# Nanobody mutations against a Microbacterium FCD domain protein

The target was an FCD domain protein from Microbacterium.

Target sequence: MEHGLVEVHRNGATRVAPLDFDQIRDAIALFGDSWIGSVRHAMPQIREDDVAYLVELTDDMSAAGQARDVLAYGVALRAIAIGFARLEGNALRESVIELLGPQIRRFTQRSGGAFDWTASERSTREIREAIVRRDAVQTRAALVILFDDVLPGVVDRTAARGR

Starting nanobody (VHH), numbered sequentially along the chain: QVQLVEYGGGSVQAGGYLRLSCVASGSISGIYLMGWYRQAPGKERELVASINVVGRTKYADSVKGRFTISRDNAKNTVYLQMNSLKPEDTAVYYCAAIEFLRSDPDYWGQGTQVTVSS

Computed backbone of the complex, before any changes:
Amino acid sequence: MEHGLVEVHRNGATRVAPLDFDQIRDAIALFGDSWIGSVRHAMPQIREDDVAYLVELTDDMSAAGQARDVLAYGVALRAIAIGFARLEGNALRESVIELLGPQIRRFTQRSGGAFDWTASERSTREIREAIVRRDAVQTRAALVILFDDVLPGVVDRTAARGR
Amino acid sequence: QVQLVEYGGGSVQAGGYLRLSCVASGSISGIYLMGWYRQAPGKERELVASINVVGRTKYADSVKGRFTISRDNAKNTVYLQMNSLKPEDTAVYYCAAIEFLRSDPDYWGQGTQVTVSS
Repeated sequence: MEHGLVEVHRNGATRVAPLDFDQIRDAIALFGDSWIGSVRHAMPQIREDDVAYLVELTDDMSAAGQARDVLAYGVALRAIAIGFARLEGNALRESVIELLGPQIRRFTQRSGGAFDWTASERSTREIREAIVRRDAVQTRAALVILFDDVLPGVVDRTAARGR
Repeated sequence: QVQLVEYGGGSVQAGGYLRLSCVASGSISGIYLMGWYRQAPGKERELVASINVVGRTKYADSVKGRFTISRDNAKNTVYLQMNSLKPEDTAVYYCAAIEFLRSDPDYWGQGTQVTVSS
């Protein structure tokens, strides 16, 4: 199974599957739920070195946003989520996040013009501040906004463009 | 958990070029940084080039402008393009990886010899 990105047509040809915006919305929701769920378990485990690594990735995410580089933004976002799963020590959650990677990559590759960089930058800043403070409540709140409002908005605008 | 396999070493004349590749396999989702180190006879292992998960790179001063590190996330592969090779670049080149939340390389390849003759 190729993570749902490859179809085999009846004539034997293999093609990249067309975008399924409902599937993309589901992947974003599951990714967000998985990350949000990890926060309360990861934060008690967090150390100063861990904060430094995660903050560096939020800085990379912010730089990607300033460059309007949707692919780098998505890579940084996924890396931060993996960091939380590793802090939690939950290999199954890490596997779920990794499984969703191809869906998120397809979305980011095709959604660049639909991104709300002001909202995305605000979310990145809020996540960074919450990590610095080791604040699980603030972290979850920032992630809820990102995954319930900001990223679904990008999907809706991408779908409206017919892409 | 993580295995690193180097390809592309060999012998070339000064001024020549080589391209090394490093394929990562195993539990790679936690790899934060990958890079190339080298060790010449009688010397300590030194960082040559590194690349993080978002593509940010670092280079040793001795190779800037001549070497380029890149990655292909779909293939879990990191490349080192080595141009304008000098005899001083002769060394065993090691692929290395640092796991997220770690500070030193956790995983090393077995090394590949690069020999540059004058």

All structures and effects on binding described here were computed, not measured in a laboratory.

## CDR2 and CDR3 on the target's helices

Round 1 evaluated Asn52→Leu in CDR2. This binder was predicted to bind more weakly than the reference, meaning the best design so far, here the starting nanobody. Asn52 had formed a hydrogen bond with the target's Asp60, whereas the variant could not be placed confidently on the target. Leucine is similar in size but has no amide to offer a carboxylate, which may explain the loss.

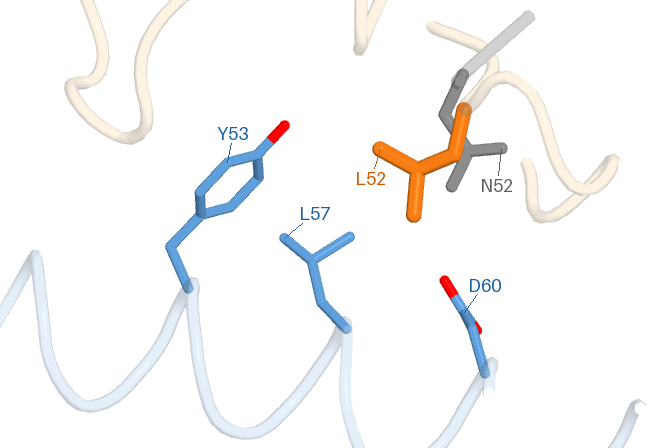
Asn52→Leu near the target's Tyr53, Leu57 and Asp60, with the old side chain in gray, the new one in orange and target residues in blue. Dashes in these pictures mark polar contacts in a single prediction; only those that persist from model to model count as bonds in the text.

Given Val54→Ile + Leu101→Phe in round 2, the variant was expected to fall short of the reference. Val54 in CDR2 had rested against the target's Asp60, Val75 and Ala76, and Leu101 in CDR3 against its Tyr53 and Leu87. No reliable binding arrangement emerged. Both mutations added bulk, so crowding was plausible, but neither could be blamed individually.

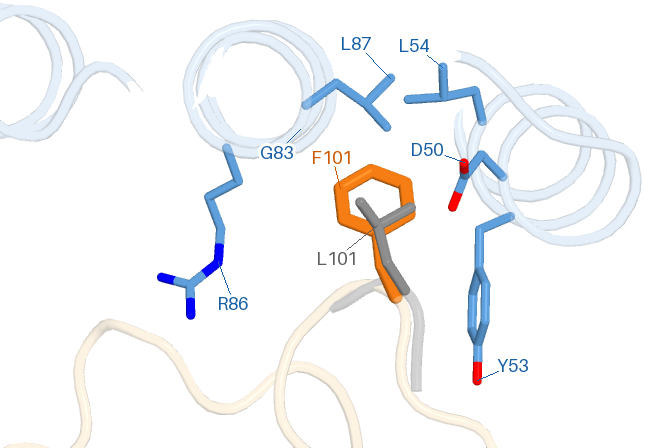
Leu101→Phe among the target's Asp50, Tyr53, Leu54, Gly83, Arg86 and Leu87.

In round 3, the Phe100→Ile + Leu101→Met change in CDR3 helped predicted binding, and this design became the reference. Phe100 had leaned on the target's Tyr53 and Arg86. Ile100 instead met Ala79, Ile82 and Arg86, and its backbone hydrogen-bonded to Arg86, as did that of the binder's Gly30.

Met101 kept leucine's contacts with the target's Tyr53 and Leu87, reached Asp50, Leu54 and Gly83 as well, and added a backbone hydrogen bond to Tyr53. A flexible, unbranched chain probably suited this largely nonpolar patch, although the credit belonged to the pair.

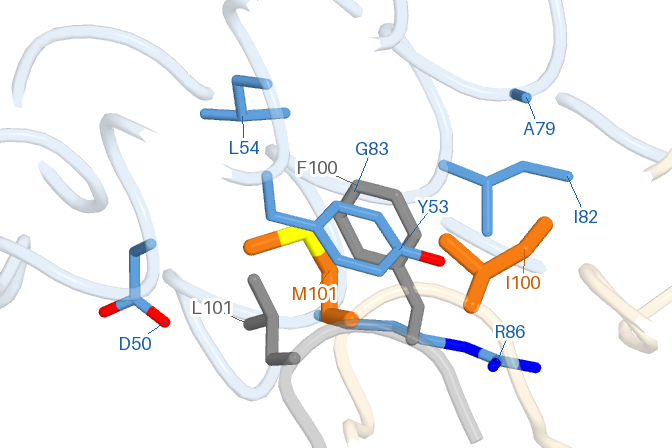
Phe100→Ile + Leu101→Met beside the target's Tyr53, Leu54, Ala79, Ile82 and Arg86.

## CDR2 around the target's Asp60 and Val75

As a result of Asn52→Gly in round 4, predicted affinity decreased sharply. Glycine removed the side chain that had hydrogen-bonded to the target's Asp60, and the model found no convincing complex. Together with the leucine result, this suggested that the amide helped hold CDR2 in place. Glycine may also have loosened the loop.

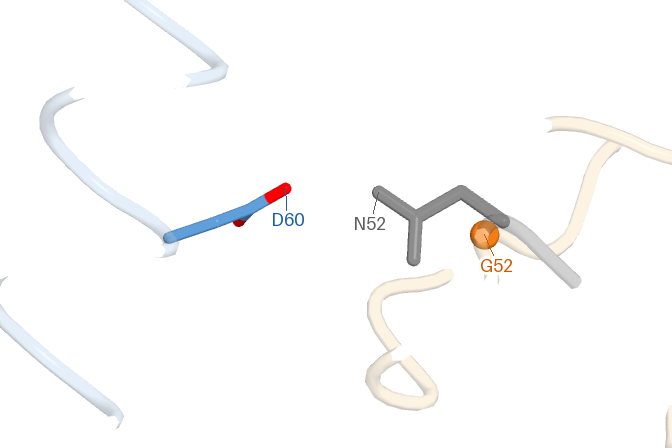
Asn52→Gly opposite the target's Asp60.

Round 5 tested Val54→Thr + Glu99→Leu. This binder was predicted to bind far more weakly than the reference, and its position on the target was uncertain. Val54 had nestled against the target's Asp60, Ala72, Val75 and Ala76, while Glu99 in CDR3 had formed a salt bridge with its Arg86. Threonine brought a hydroxyl to a mostly nonpolar spot, and leucine removed the bridge's negative charge. Either could have been costly.

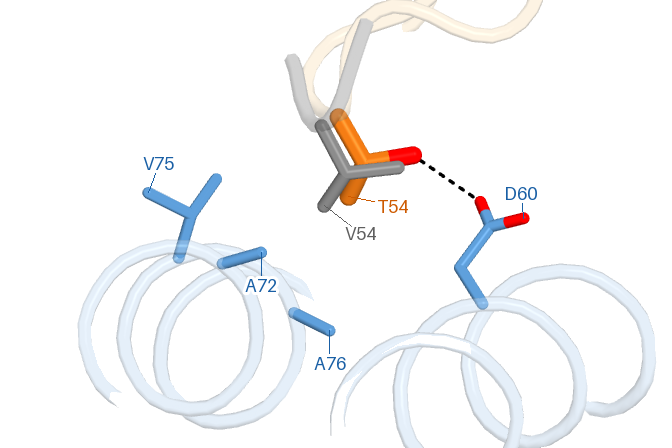
Val54→Thr beside the target's Asp60, Ala72, Val75 and Ala76.

With Val53→Ile in round 6, the variant was expected to roughly equal the reference, so the binder kept its valine. Both side chains lay against the target's Val75. The extra carbon found no new partner, suggesting room to spare but little to gain.

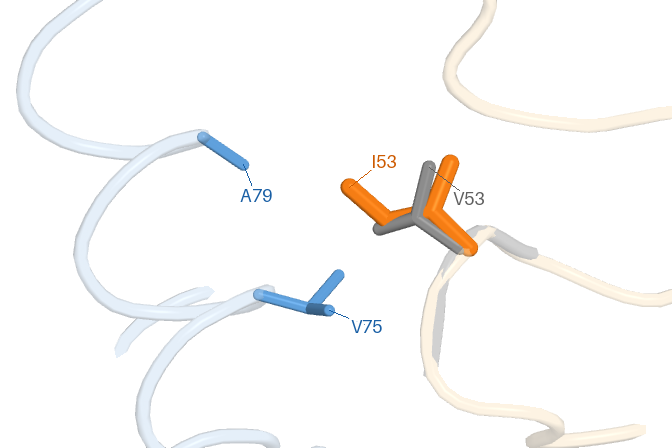
Val53→Ile near the target's Val75 and Ala79.

The Val54→Asn change in round 7 badly hurt predicted binding. Valine's fit against the target's Asp60, Ala72, Val75 and Ala76 gave way to a complex that could not be modelled with confidence. This mutation came alone, so it showed the sensitivity of position 54 directly. An amide is costly to shield from water, and the alanines and valine there probably offered little in return.

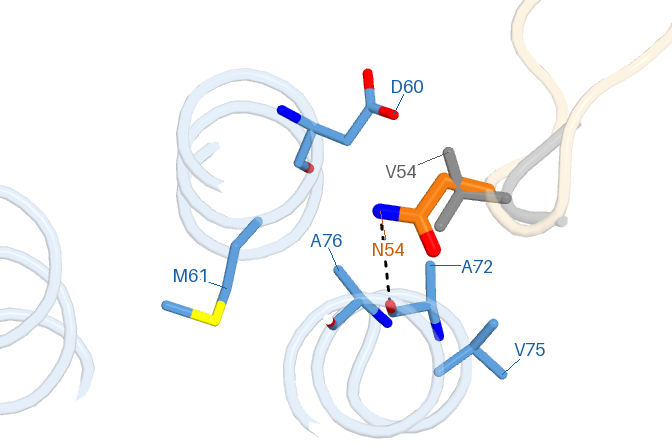
Val54→Asn among the target's Asp60, Met61, Ala72, Val75 and Ala76.

## The loops flanking the target's Tyr53

Following Arg102→Tyr in round 8, predicted affinity decreased. Arg102 in CDR3 had only grazed the target's Tyr53, whereas the new ring pressed against Tyr53 and Gly83. However, the whole binder shifted. Its Tyr32 left the target's Tyr53 and hydrogen-bonded to Asp60, and its Val54 gained contact with Ala63 and Ala64. Backbone hydrogen bonds from the binder's Ser29 and Gly30 to the target's Arg78 and Arg86, respectively, disappeared. The local gain apparently did not repay the disruption elsewhere.

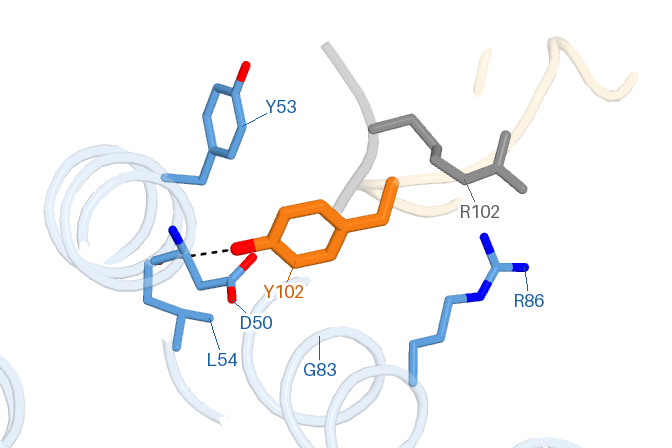
Arg102→Tyr near the target's Asp50, Tyr53, Leu54, Gly83 and Arg86.

Round 9 evaluated Leu33→Asp in CDR1. This binder was predicted to bind more strongly than the reference and replaced it. Leu33 had made no consistent contact, but Asp33 hydrogen-bonded to the target's Tyr53, whose hydroxyl is a natural partner for a carboxylate. The binder's Ile100 also settled against that tyrosine.

The same Ser29 and Gly30 backbone bonds were lost as in round 8, along with the contact between the binder's Tyr32 and the target's Tyr53. Those losses therefore did not decide an outcome by themselves, and here the new interactions seemingly outweighed them.

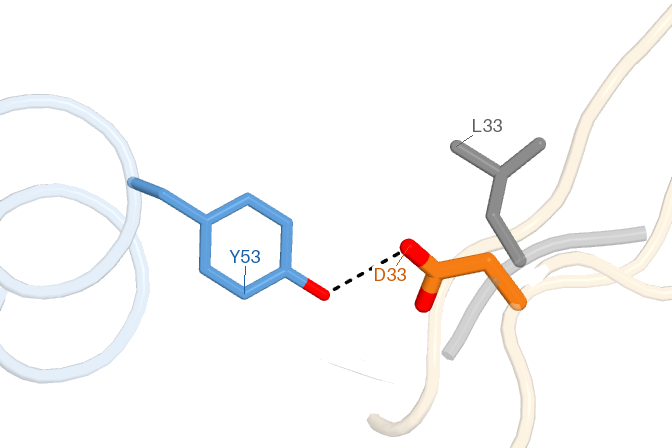
Leu33→Asp beside the target's Tyr53.

Given Val53→Ile + Val54→Ala in round 10, the variant was expected to about match the reference, which stayed unchanged. The binder's Ile53 again lay on the target's Val75. Ala54 only brushed Asp60, Ala72 and Val75, where valine had fitted closely, and the binder's Ile100 lost the target's Tyr53. Since Val53→Ile alone had been neutral, position 54 appeared to tolerate shrinking better than it had tolerated a polar amide.

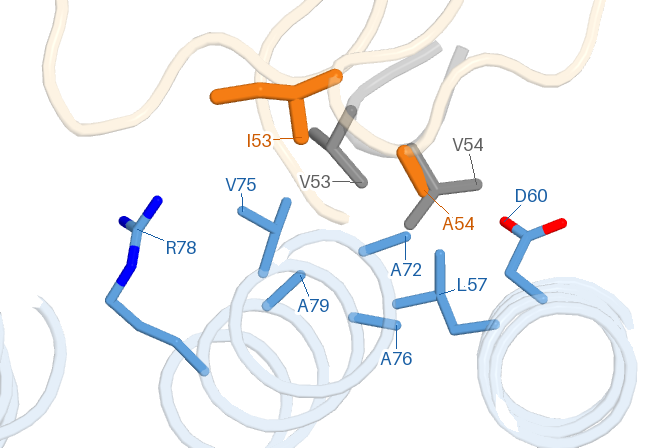
Val53→Ile + Val54→Ala facing the target's Asp60, Ala72, Val75, Ala76 and Ala79.

## CDR1 and CDR3 near the target's Arg78, Tyr53 and Arg86

In round 11, the Ser29→Asp change in CDR1 hurt predicted binding, and the reference was kept. Ser29 had made only slight contact with the target's Arg78. Asp29 formed a salt bridge with the target's Arg105, while the binder's Val54 lost contact with Val75. These contacts did not clearly explain the decline, but a new charge pair evidently did not guarantee a gain.

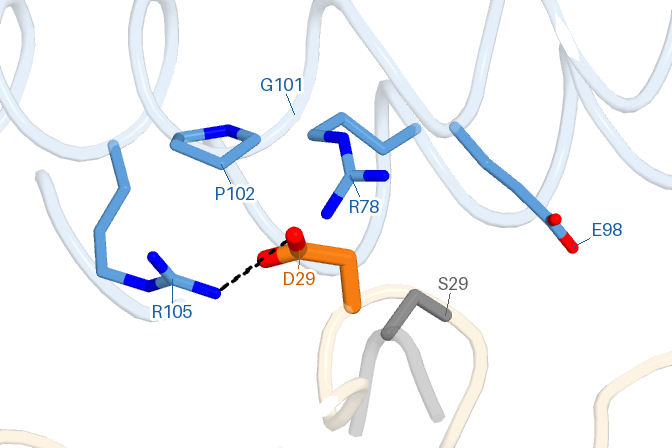
Ser29→Asp near the target's Arg78, Glu98 and Arg105.

As a result of Tyr32→Asn in round 12, predicted affinity increased greatly, making this design the reference. Tyr32 had touched the target's Tyr53 and Leu57 in the starting complex but by now had no lasting partner. Asn32 hydrogen-bonded to Tyr53, and the binder's Gly30 regained its backbone bond to the target's Arg86.

Two nonpolar contacts went: the binder's Val54 with the target's Val75, and its Ile100 with the target's Tyr53. Replacing an idle ring with a compact polar group may have let CDR1 sit more favorably.

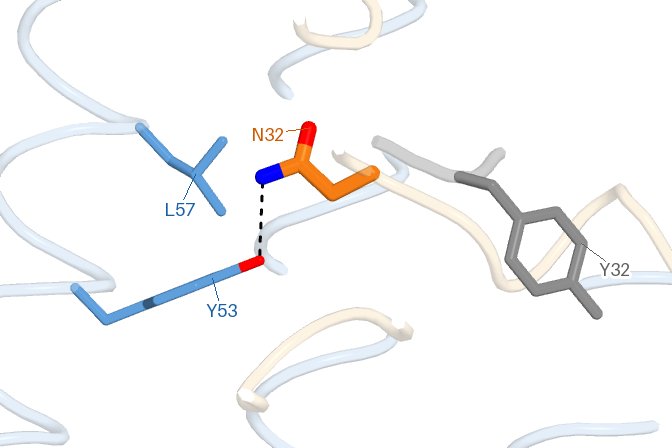
Tyr32→Asn beside the target's Tyr53 and Leu57.

Round 13 tested Ile100→Phe + Met101→Tyr. This binder was predicted to bind far more weakly than the reference. Phe100 kept isoleucine's contacts with the target's Ala79 and Ile82 and also lay against Tyr53, Gly83 and Arg86, but lost the backbone bond to Arg86. Tyr101 covered the same residues as methionine, exchanging the backbone bond to the target's Tyr53 for a hydrogen bond to the backbone of Gly83.

The binder's Asn32 gained packing against that same target tyrosine, but the Ser29 bond to the target's Glu98, the Gly30 bond to Arg86 and the Val54 contact with Ala72 vanished. Two rings may have been too bulky to preserve the surrounding hydrogen bonds.

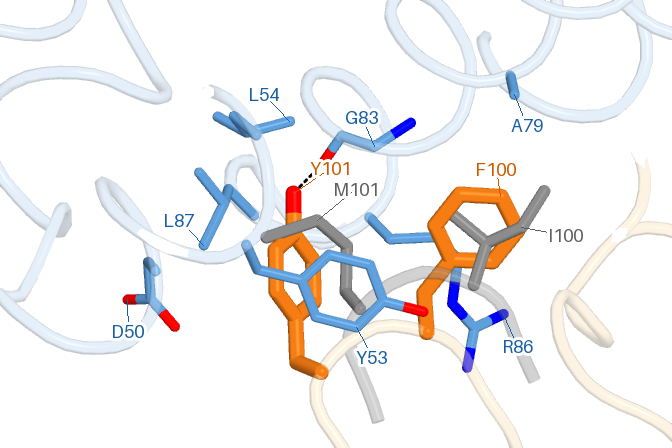
Ile100→Phe + Met101→Tyr among the target's Tyr53, Leu54, Ala79, Gly83, Arg86 and Leu87.

With Glu99→Ser + Ile100→Phe in round 14, the variant was expected to fall far short of the reference. Glu99 had lain along the target's Arg86 and paired with its charge, whereas serine merely skimmed Arg86 and Tyr53. Phe100 still met the target's Ala79 and Ile82, but the backbone bonds to Arg86 from binder positions 100 and 30 were gone. The binder's Val54 traded the target's Ala72 for Val75. Losing so much of the hold on Arg86 was a likely cause, though the mutations' shares could not be separated.

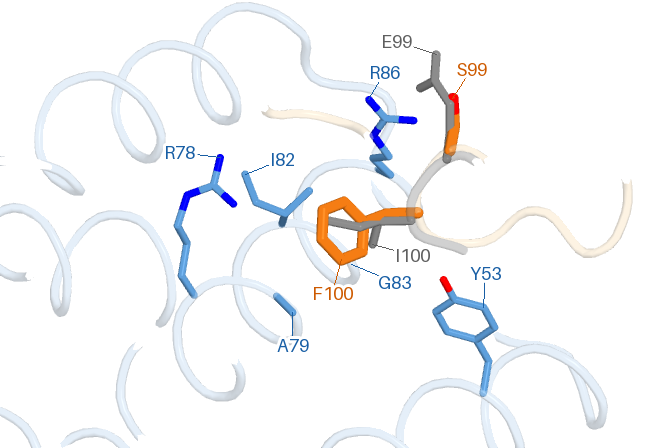
Glu99→Ser + Ile100→Phe near the target's Tyr53, Ala79, Ile82 and Arg86.

The Ser29→Gln + Arg102→Gly change in round 15 hurt predicted binding. In the reference, Ser29 hydrogen-bonded to the target's Glu98 and, through its backbone, to Arg78. Gln29 kept the backbone bond but swapped Glu98 for another bond to Arg78. Gly102, like arginine, scarcely reached the target's Tyr53, and the binder's Val54 lost Ala72. Losing the Glu98 bond or loosening CDR3 could each have contributed.

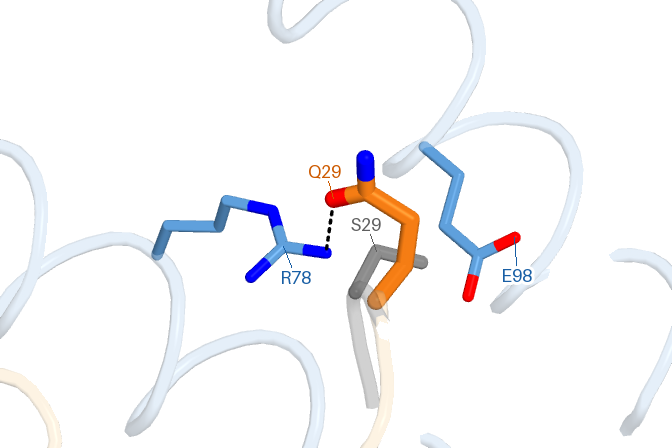
Ser29→Gln between the target's Arg78 and Glu98.

## The resulting interface

The best design came from round 12 and carried Tyr32→Asn + Leu33→Asp + Phe100→Ile + Leu101→Met. Its interface was modelled with confidence, and it was predicted to bind far better than the starting nanobody.

Final sequence: QVQLVEYGGGSVQAGGYLRLSCVASGSISGINDMGWYRQAPGKERELVASINVVGRTKYADSVKGRFTISRDNAKNTVYLQMNSLKPEDTAVYYCAAIEIMRSDPDYWGQGTQVTVSS

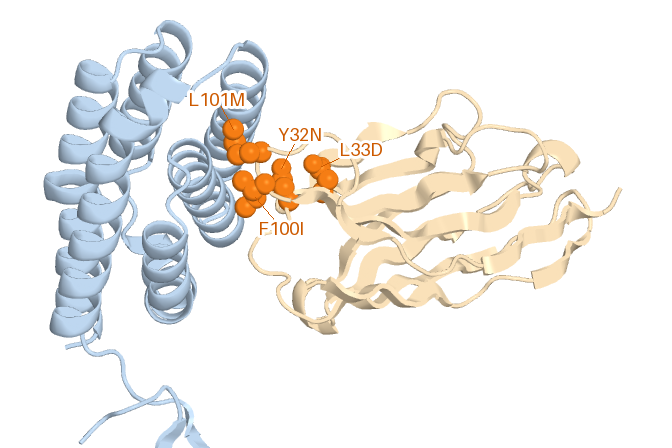
The whole final complex, with the target in pale blue, the binder in pale orange and side chains that differ from the start as orange spheres.

In CDR1, the predictions favored compact polar side chains: Ser29 toward the target's Glu98 and Asn32 toward its Tyr53, with the Ser29 and Gly30 backbone engaging Arg78 and Arg86. Asp33 helped when introduced, although it was not among the final contacts.

In CDR2, they favored Asn52 bonding to the target's Asp60, beside the binder's Arg56, which was never varied and formed salt bridges with Glu56 and Asp60. Binder position 53 accepted valine or isoleucine against the target's Val75, while position 54 suited a small nonpolar side chain near Ala72 and Ala76.

In CDR3, they favored Glu99 paired with the target's Arg86, and nonaromatic, hydrophobic Ile100 and Met101 spread from Ala79 and Ile82 to Tyr53, Leu54 and Leu87. The evidence at these three binder positions came only from paired mutations.

On the binder, the predictions argued against removing the amide at 52 or the charge at 99, making 54 polar, placing aspartate at 29, or putting aromatic rings at 100 through 102. Overall, they favored side chains that fitted the target's nonpolar patches while preserving polar bonds to its Tyr53, Asp60 and Arg86.